Engineer: The target is an Actinomycetota KANL3/Tex30 alpha/beta hydrolase-like domain-containing protein, possibly just one domain: MAEIRDLPTEQGPGRGHIYSADVPARADIVLGHGAGGGIGAADLMLLASSLPGHGYRVILIEQPWKVAGRKIAGRPPTLDAAWLPMLAGLDLSDRVVVGGRSAGARVACRTAYDVGASGVLCLSFPLHPPGKPESSRAHELRAPGERGIPVRVIQGRADPFGTPAEVRAELANPEWVIEVAGAHSFGRRPIDVLDAALAVLPALIGADA

The starting design is a 65-residue minibinder: MRVGDPGEVEIYDYDTDHDNKFYDYTFQFLSKGKTYFFKVSVPEKDFSEDTILRLMREKVDEILR

The two are predicted to dock like this:
């Protein structure tokens, strides 16, 4: 059951959809959406409905452009500019994982240090445009680790924005990338994404620290 | 065909290009079992949703010809 919270920004109001943990929370998981589908994407919805039963409070963030009913994201820098005050407007735990799908994963990687994230969870990180591996965003993927913030990536086997092998090549440890069936929107089994998230989240929150 | 609506055209990515003077939007277009990816580039000074959607529709029309 989601609590809805308006989150004012200079780009207009965003929205937080809060799914409280069924047990005392281990951490907050804050996830942004991609460039088209909003928070209704199957992977985001399954994580939001299921992770609370494993002790995680989940917050799905709607960007202001989506709340306003726009069809196209605004100028790319405004995504980070909205994300930062939205997260600051939430009462987040000391242990917070930021992340998102596709474009949302890029925002999370770029801003992880500034928001004080414990870790970053990427769903379908768009390493490069299809057919253009030279136009890489690997520097965004590596940025959290350069500041000591762990990253884990769940990537579809056939993702045209970057295969698991391509993403693994950009990180120090290939085990930080979990391959699942499917492409950029994954496959028809969102449970595979949930299972992968459950497997990697302890490392992102520093479990047994 | 619709952007942001259910249908055969969806936006999948965006980027800044060449010293942040352009914004690039990558679209996926599914038609008759084939998947197409194409890019729309909009100068920062001419940015608008209407411009991006118009250029997107022009690309789709080119693909369908």
């Amino acid at each position: 059951m989601a609590e809805i919270r308006d989150l004012p920004t200079e780009q207009g109001p965003g929205r937080g959809h809060i799914y409280s943990a069924d047990v005392p929370a281990r951490a907050d998981i804050v996830l942004g959406h991609g460039a088209g589908g909003g928070i209704g994407a199957a992977d985001l919805m399954l994580l939001a409905s299921s992770l609370p039963g494993h002790g995680y409070r989940v917050i799905l963030i709607e960007q202001p452009w989506k709340v306003a009913g726009r069809k196209i994201a605004g100028r790319p820098p405004t995504l980070d500019a909205a994300w930062l005050p939205m997260l600051a407007g939430l009462d987040l735990s000391d242990r917070v994982v930021v992340g998102g799908r596709s474009a949302g994963a890029r925002v999370a990687c770029r801003t992880a240090y500034d928001v004080g994230a414990s870790g970053v969870l990427c769903l379908s990180f768009p390493l490069h445009p299809p057919g253009k591996p030279e136009s890489s965003r690997a520097h965004e993927l590596r940025a959290p680790g350069e500041r000591g913030i762990p990253v884990r990536v769940i990537q579809g086997r056939a993702d045209p924005f970057g295969t698991p092998a391509e993403v693994r090549a950009e990180l120090a440890n290939p085990e930080w990338v979990i391959e699942v069936a499917g492409a950029h929107s994954f496959g028809r089994r969102p449970i595979d994404v949930l299972d992968a998230a459950l497997a990697v989240l302890p490392a992102l929150i520093g479990a047994d620290a | 065909m619709r952007v942001g609506d259910p249908g055969e055209v969806e936006i999948y990515d965006y980027d800044t290009d060449h010293d942040n003077k352009f914004y690039d939007y990558t679209f996926q277009f599914l038609s008759k079992g084939k998947t197409y990816f194409f890019k729309v580039s909009v100068p920062e000074k001419d940015f608008s949703e209407d411009t991006i959607l118009r250029l997107m529709r022009e690309k789709v029309d080119e693909i369908l010809r």

How does it sit?

Analyst: Every structure and effect on binding here comes from computation, not experiment. The binder's second strand, from Ile11 to Asp15, lies against target Ala35, Arg106, Arg137 and Phe161. Binder Tyr23, Tyr25, Phe47 and the helix cover the target's Lys71 to Pro77 stretch.

Engineer: Does Phe37Val improve binding, or is it a liability?

Analyst: Neither; it's predicted to be neutral. On the binder's fourth strand, phenylalanine touches target Pro130, Pro160 and Phe161, while valine reaches only Pro130. The contacts don't explain why that loss is tolerated. The start remains the baseline, our best design so far.

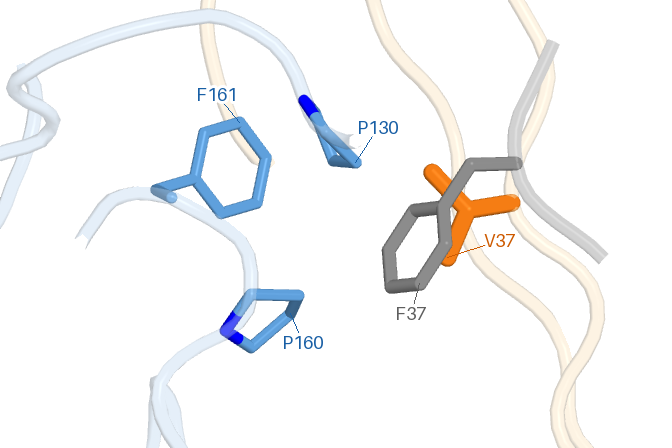
Phe37Val, with the old side chain gray, the new one orange, and target Pro130, Pro160 and Phe161 blue. In every panel, a dashed line is a polar contact in that particular model; the discussion ignores those that don't recur across predictions.

Engineer: Tell me whether Tyr12Ile affects binding.

Analyst: It seems to: predicted binding improves. This second-strand position keeps target Phe161 but gives up His184 and hydrogen bonds to Ser102 and Ser185. Isoleucine's preference for strands may outweigh those losses. This candidate becomes the baseline.

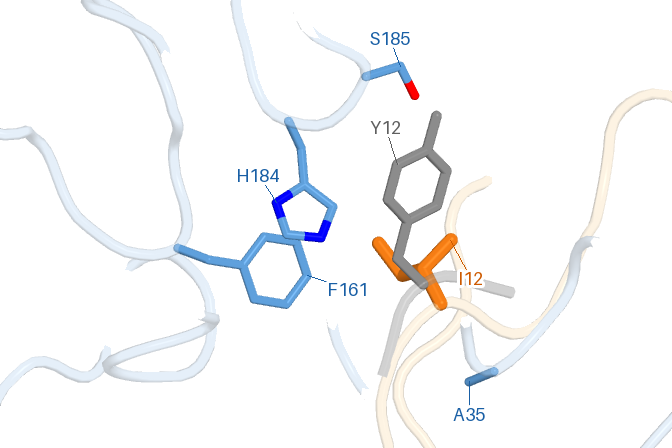
Tyr12Ile beside target Phe161, His184 and Ser185.

Engineer: What does Phe47Arg do to affinity?

Analyst: Lowers it sharply, in the prediction. The binder's loop phenylalanine rests against target Gly74 and Arg75. Arginine trades that packing for a positive charge beside Arg75, which probably repels it. Phe47 stays.

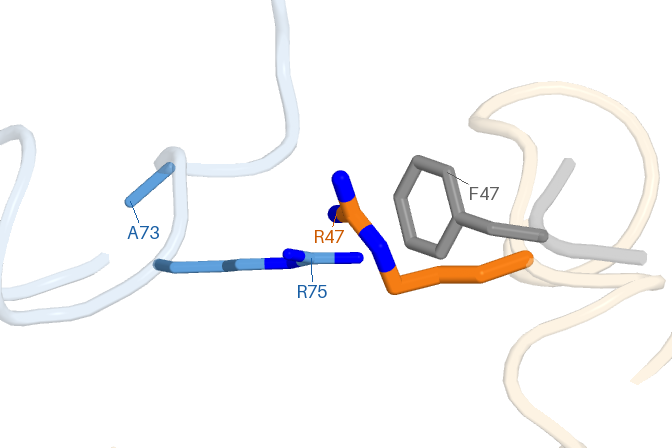
Phe47Arg near target Ala73 and Arg75, with the old binder overlaid on the new pose.

Engineer: Predict the consequence of Tyr25Asp with Phe47His for target engagement.

Analyst: Much weaker engagement is expected. Binder Tyr25, on the third strand, touches target Pro76 and hydrogen-bonds to the Gly74 backbone, whereas aspartate only grazes Ile72. The histidine merely brushes the target loop. Either loss of packing could be responsible, and neither replacement is kept.

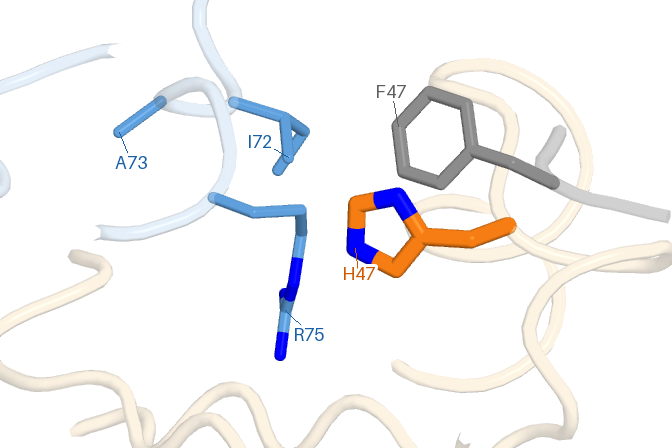
Phe47His near target Ile72, Ala73 and Arg75, with the old binder overlaid on the new pose.

Engineer: Does Ile12Leu with Tyr23Lys help, or is it a liability?

Analyst: It's a large predicted liability. In the baseline, Ile12 meets target Phe161, and third-strand Tyr23 lies against target Arg75, Pro76 and Pro77. This candidate can't be placed reliably, so there are no new contacts to explain the result. The baseline stands.

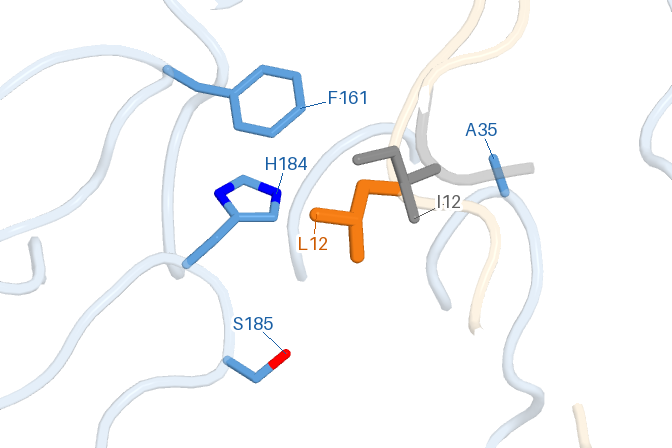
Ile12Leu with target Phe161, His184 and Ser185.

Engineer: Tell me whether Ile11Leu with Tyr23Arg affects binding.

Analyst: It seems to: modelled binding weakens greatly. Leucine preserves isoleucine's contacts with target Ala35, Gly36 and Ile72. Arginine loses the tyrosine's packing and puts a like charge near target Arg75, making it the likelier cause, though it isn't tested alone. Both are dropped.

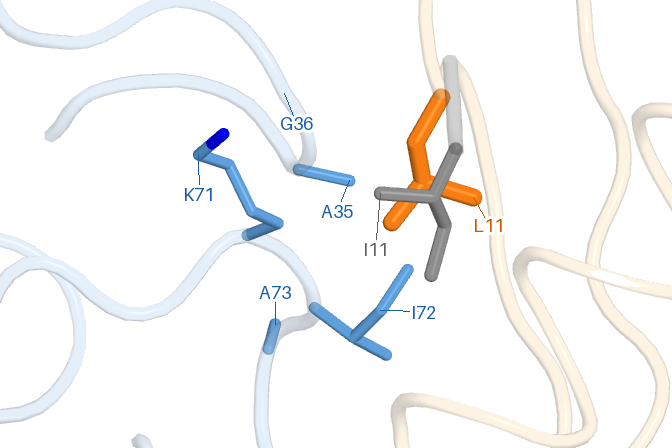
Ile11Leu beside target Ala35, Gly36 and Ile72.

Engineer: What does Tyr14Val do to affinity?

Analyst: Raises predicted affinity. Valine no longer reaches target Leu79 or Ala103, but retains Ala35, Pro76 and the backbone hydrogen bond to Arg106. A compact side chain branching near the backbone may suit the binder's second strand better. Val14 joins the baseline.

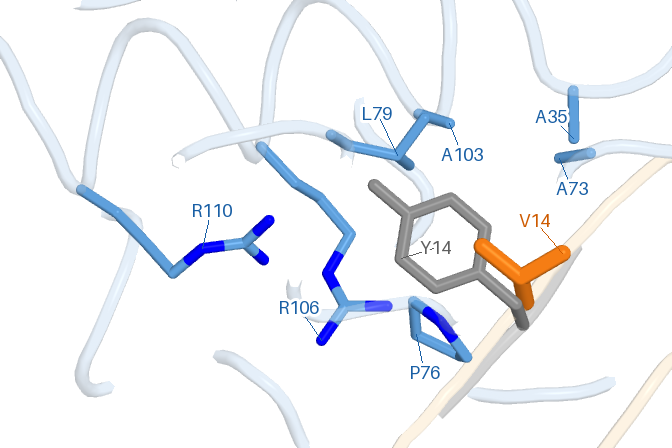
Tyr14Val among target Ala35, Pro76, Leu79, Ala103 and Arg106.

Engineer: Predict the consequence of Ile52Met for engagement.

Analyst: The prediction is much weaker engagement. Both side chains touch target Ile72 from the binder's helix. Elsewhere, binder Tyr23 loses target Pro76 and Pro77, and binder Tyr25 loses its hydrogen bond, so the longer methionine may disturb the fit around that loop. Ile52 stays.

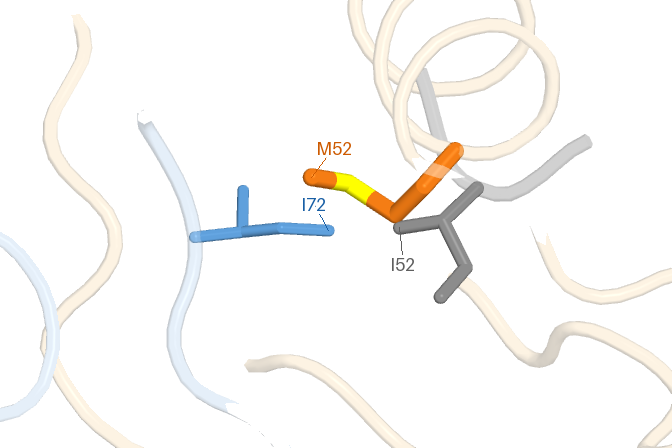
Ile52Met beside target Ile72.

Engineer: Does Asp13Met with Asp19Lys improve binding, or hurt it?

Analyst: It improves computed binding. Binder Asp13 forms salt bridges with target Arg106 and Arg137. Methionine instead nestles against Pro126, His128, Pro129 and Arg137, keeping Phe161. Binder loop position 19 makes no lasting contact either way. Filling a partly nonpolar hollow plausibly helps, but the two effects can't be separated. Both enter the baseline.

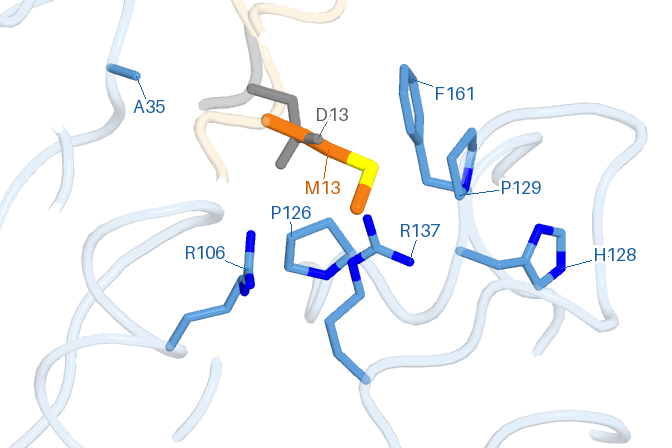
Asp13Met among target Arg106, Pro126, His128, Pro129, Arg137 and Phe161.

Engineer: Tell me whether Ile52Val affects binding.

Analyst: It doesn't appear to, in the prediction. Valine still touches target Ile72. Unlike methionine, it shares isoleucine's branched shape, which may be what this spot needs. The baseline keeps Ile52.

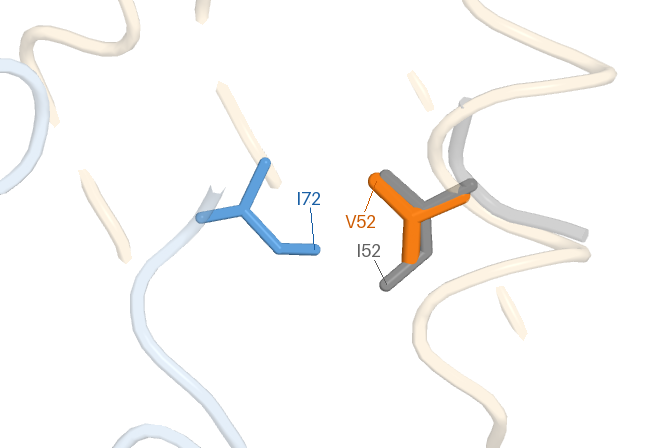
Ile52Val beside target Ile72.

Engineer: What do Pro6Lys and Ile11Leu together do to affinity?

Analyst: They're predicted to raise it. On the second strand, position 6 has no steady target contact before or after, and leucine keeps isoleucine's partners. Binder Leu53 gains contact with target Ile72, while hydrogen bonds to target Ser102 and Lys71 disappear. Removing a strand proline might help, but neither replacement can be credited alone. Both carry forward.

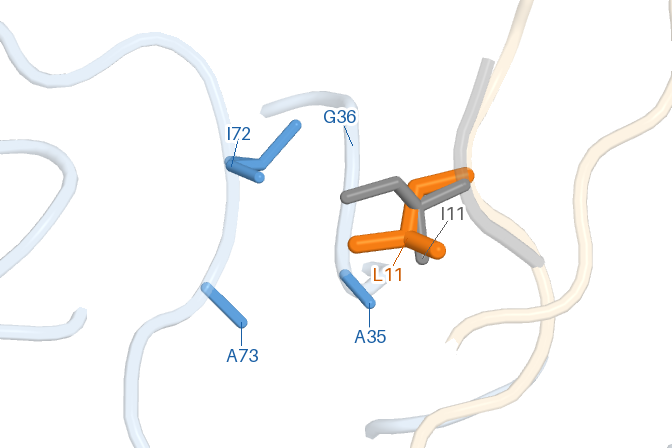
Ile11Leu with target Ala35, Gly36, Ile72 and Ala73.

Engineer: Predict the consequence of Asp15Leu for engagement.

Analyst: Weaker engagement is expected. This second-strand aspartate pairs with target Arg106 and Arg137. Leucine touches Pro129 and Arg137 but can't balance the arginines' charge, which may matter especially with binder Asp13 gone. Asp15 stays.

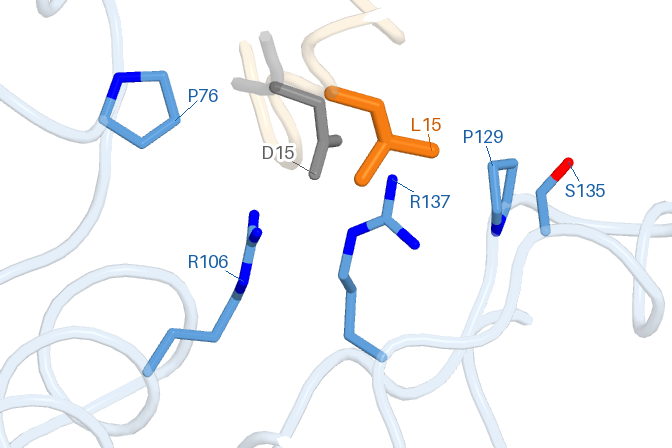
Asp15Leu near target Arg106, Pro129 and Arg137.

Engineer: Is Glu44Phe an improvement or a liability?

Analyst: Neither; computed binding is about the same. The binder's loop glutamate only skims target Arg75, and phenylalanine finds no stable partner, so apparently little is lost or gained. The baseline is unchanged.

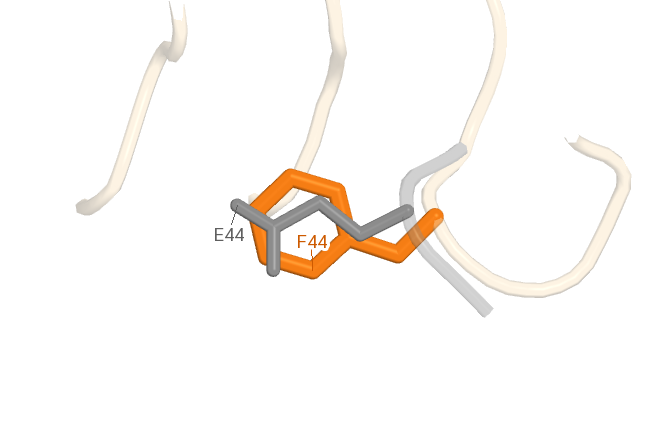
Glu44Phe, with no target residue close enough to draw.

Engineer: Tell me whether Ile12Val with Thr16Tyr affects binding.

Analyst: It seems to: predicted binding weakens. Valine keeps the baseline's contacts with target Phe161 and His184, while tyrosine loses threonine's light touch on Pro76 and Pro77. Binder Tyr23 also leaves those prolines, and binder Val14 loses its hydrogen bond to target Arg106. Either second-strand replacement might shift the fit, and neither is kept.

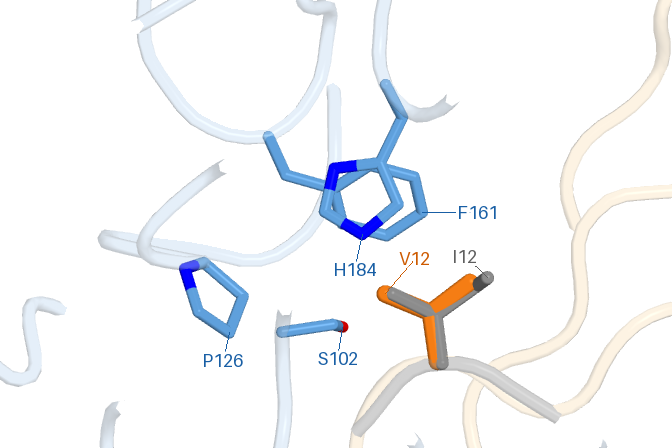
Ile12Val among target Ser102, Pro126, Phe161 and His184.

Engineer: What does Phe37Leu do to affinity?

Analyst: Lowers it, as modelled. Leucine keeps target Pro130 but loses Pro160 and Phe161. Valine loses those too and is neutral in the starting design, so that can't be the whole reason. The difference may involve binder Met13, which here shifts away from target His128 and Pro129. Phe37 stays.

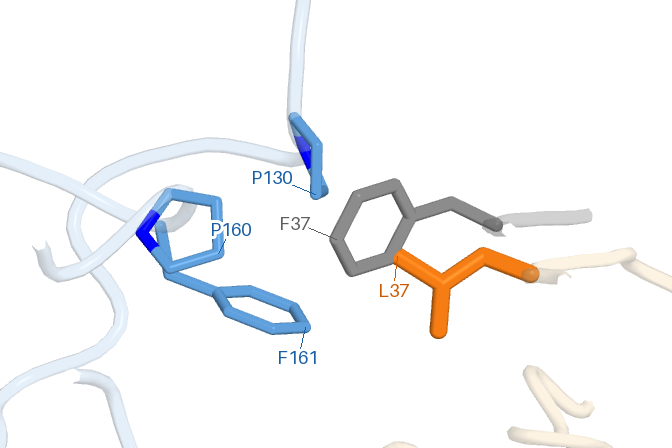
Phe37Leu beside target Pro130, Pro160 and Phe161.

Engineer: Which candidate is best overall?

Analyst: The one carrying Pro6Lys, Ile11Leu, Tyr12Ile, Asp13Met, Tyr14Val and Asp19Lys. Its interface is confidently modelled, and its predicted binding is far better than the start's.

Its sequence is: MRVGDKGEVELIMVDTDHKNKFYDYTFQFLSKGKTYFFKVSVPEKDFSEDTILRLMREKVDEILR

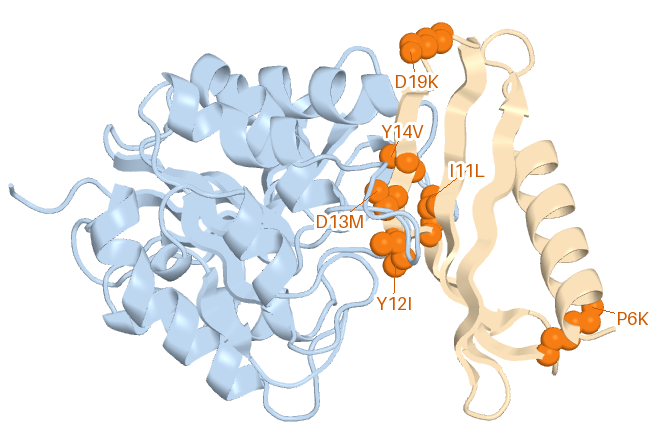
The final complex, with the target pale blue, the binder pale orange, and side chains that differ from the start as orange spheres.

Engineer: So what does this target want from a binder?

Analyst: The predictions favor nonpolar, nonaromatic side chains at binder positions 11 to 14, on a strand whose backbone hydrogen-bonds to target Gly36 and Arg106. Ile12 and Val14 each have individual support, while Leu11 and Met13 are supported only within pairs. Next to them, binder Asp15 supplies a negative charge for target Arg106 and Arg137.

They also favor aromatic rings around that strand: binder Tyr23, Tyr25 and Phe47 against target Gly74 to Pro77, and binder Phe37 against target Pro130, Pro160 and Phe161. Binder position 52 suits isoleucine or valine against target Ile72. They argue against methionine at 52, leucine at 15 or 37, and trading an aromatic ring for a positive charge beside target Arg75.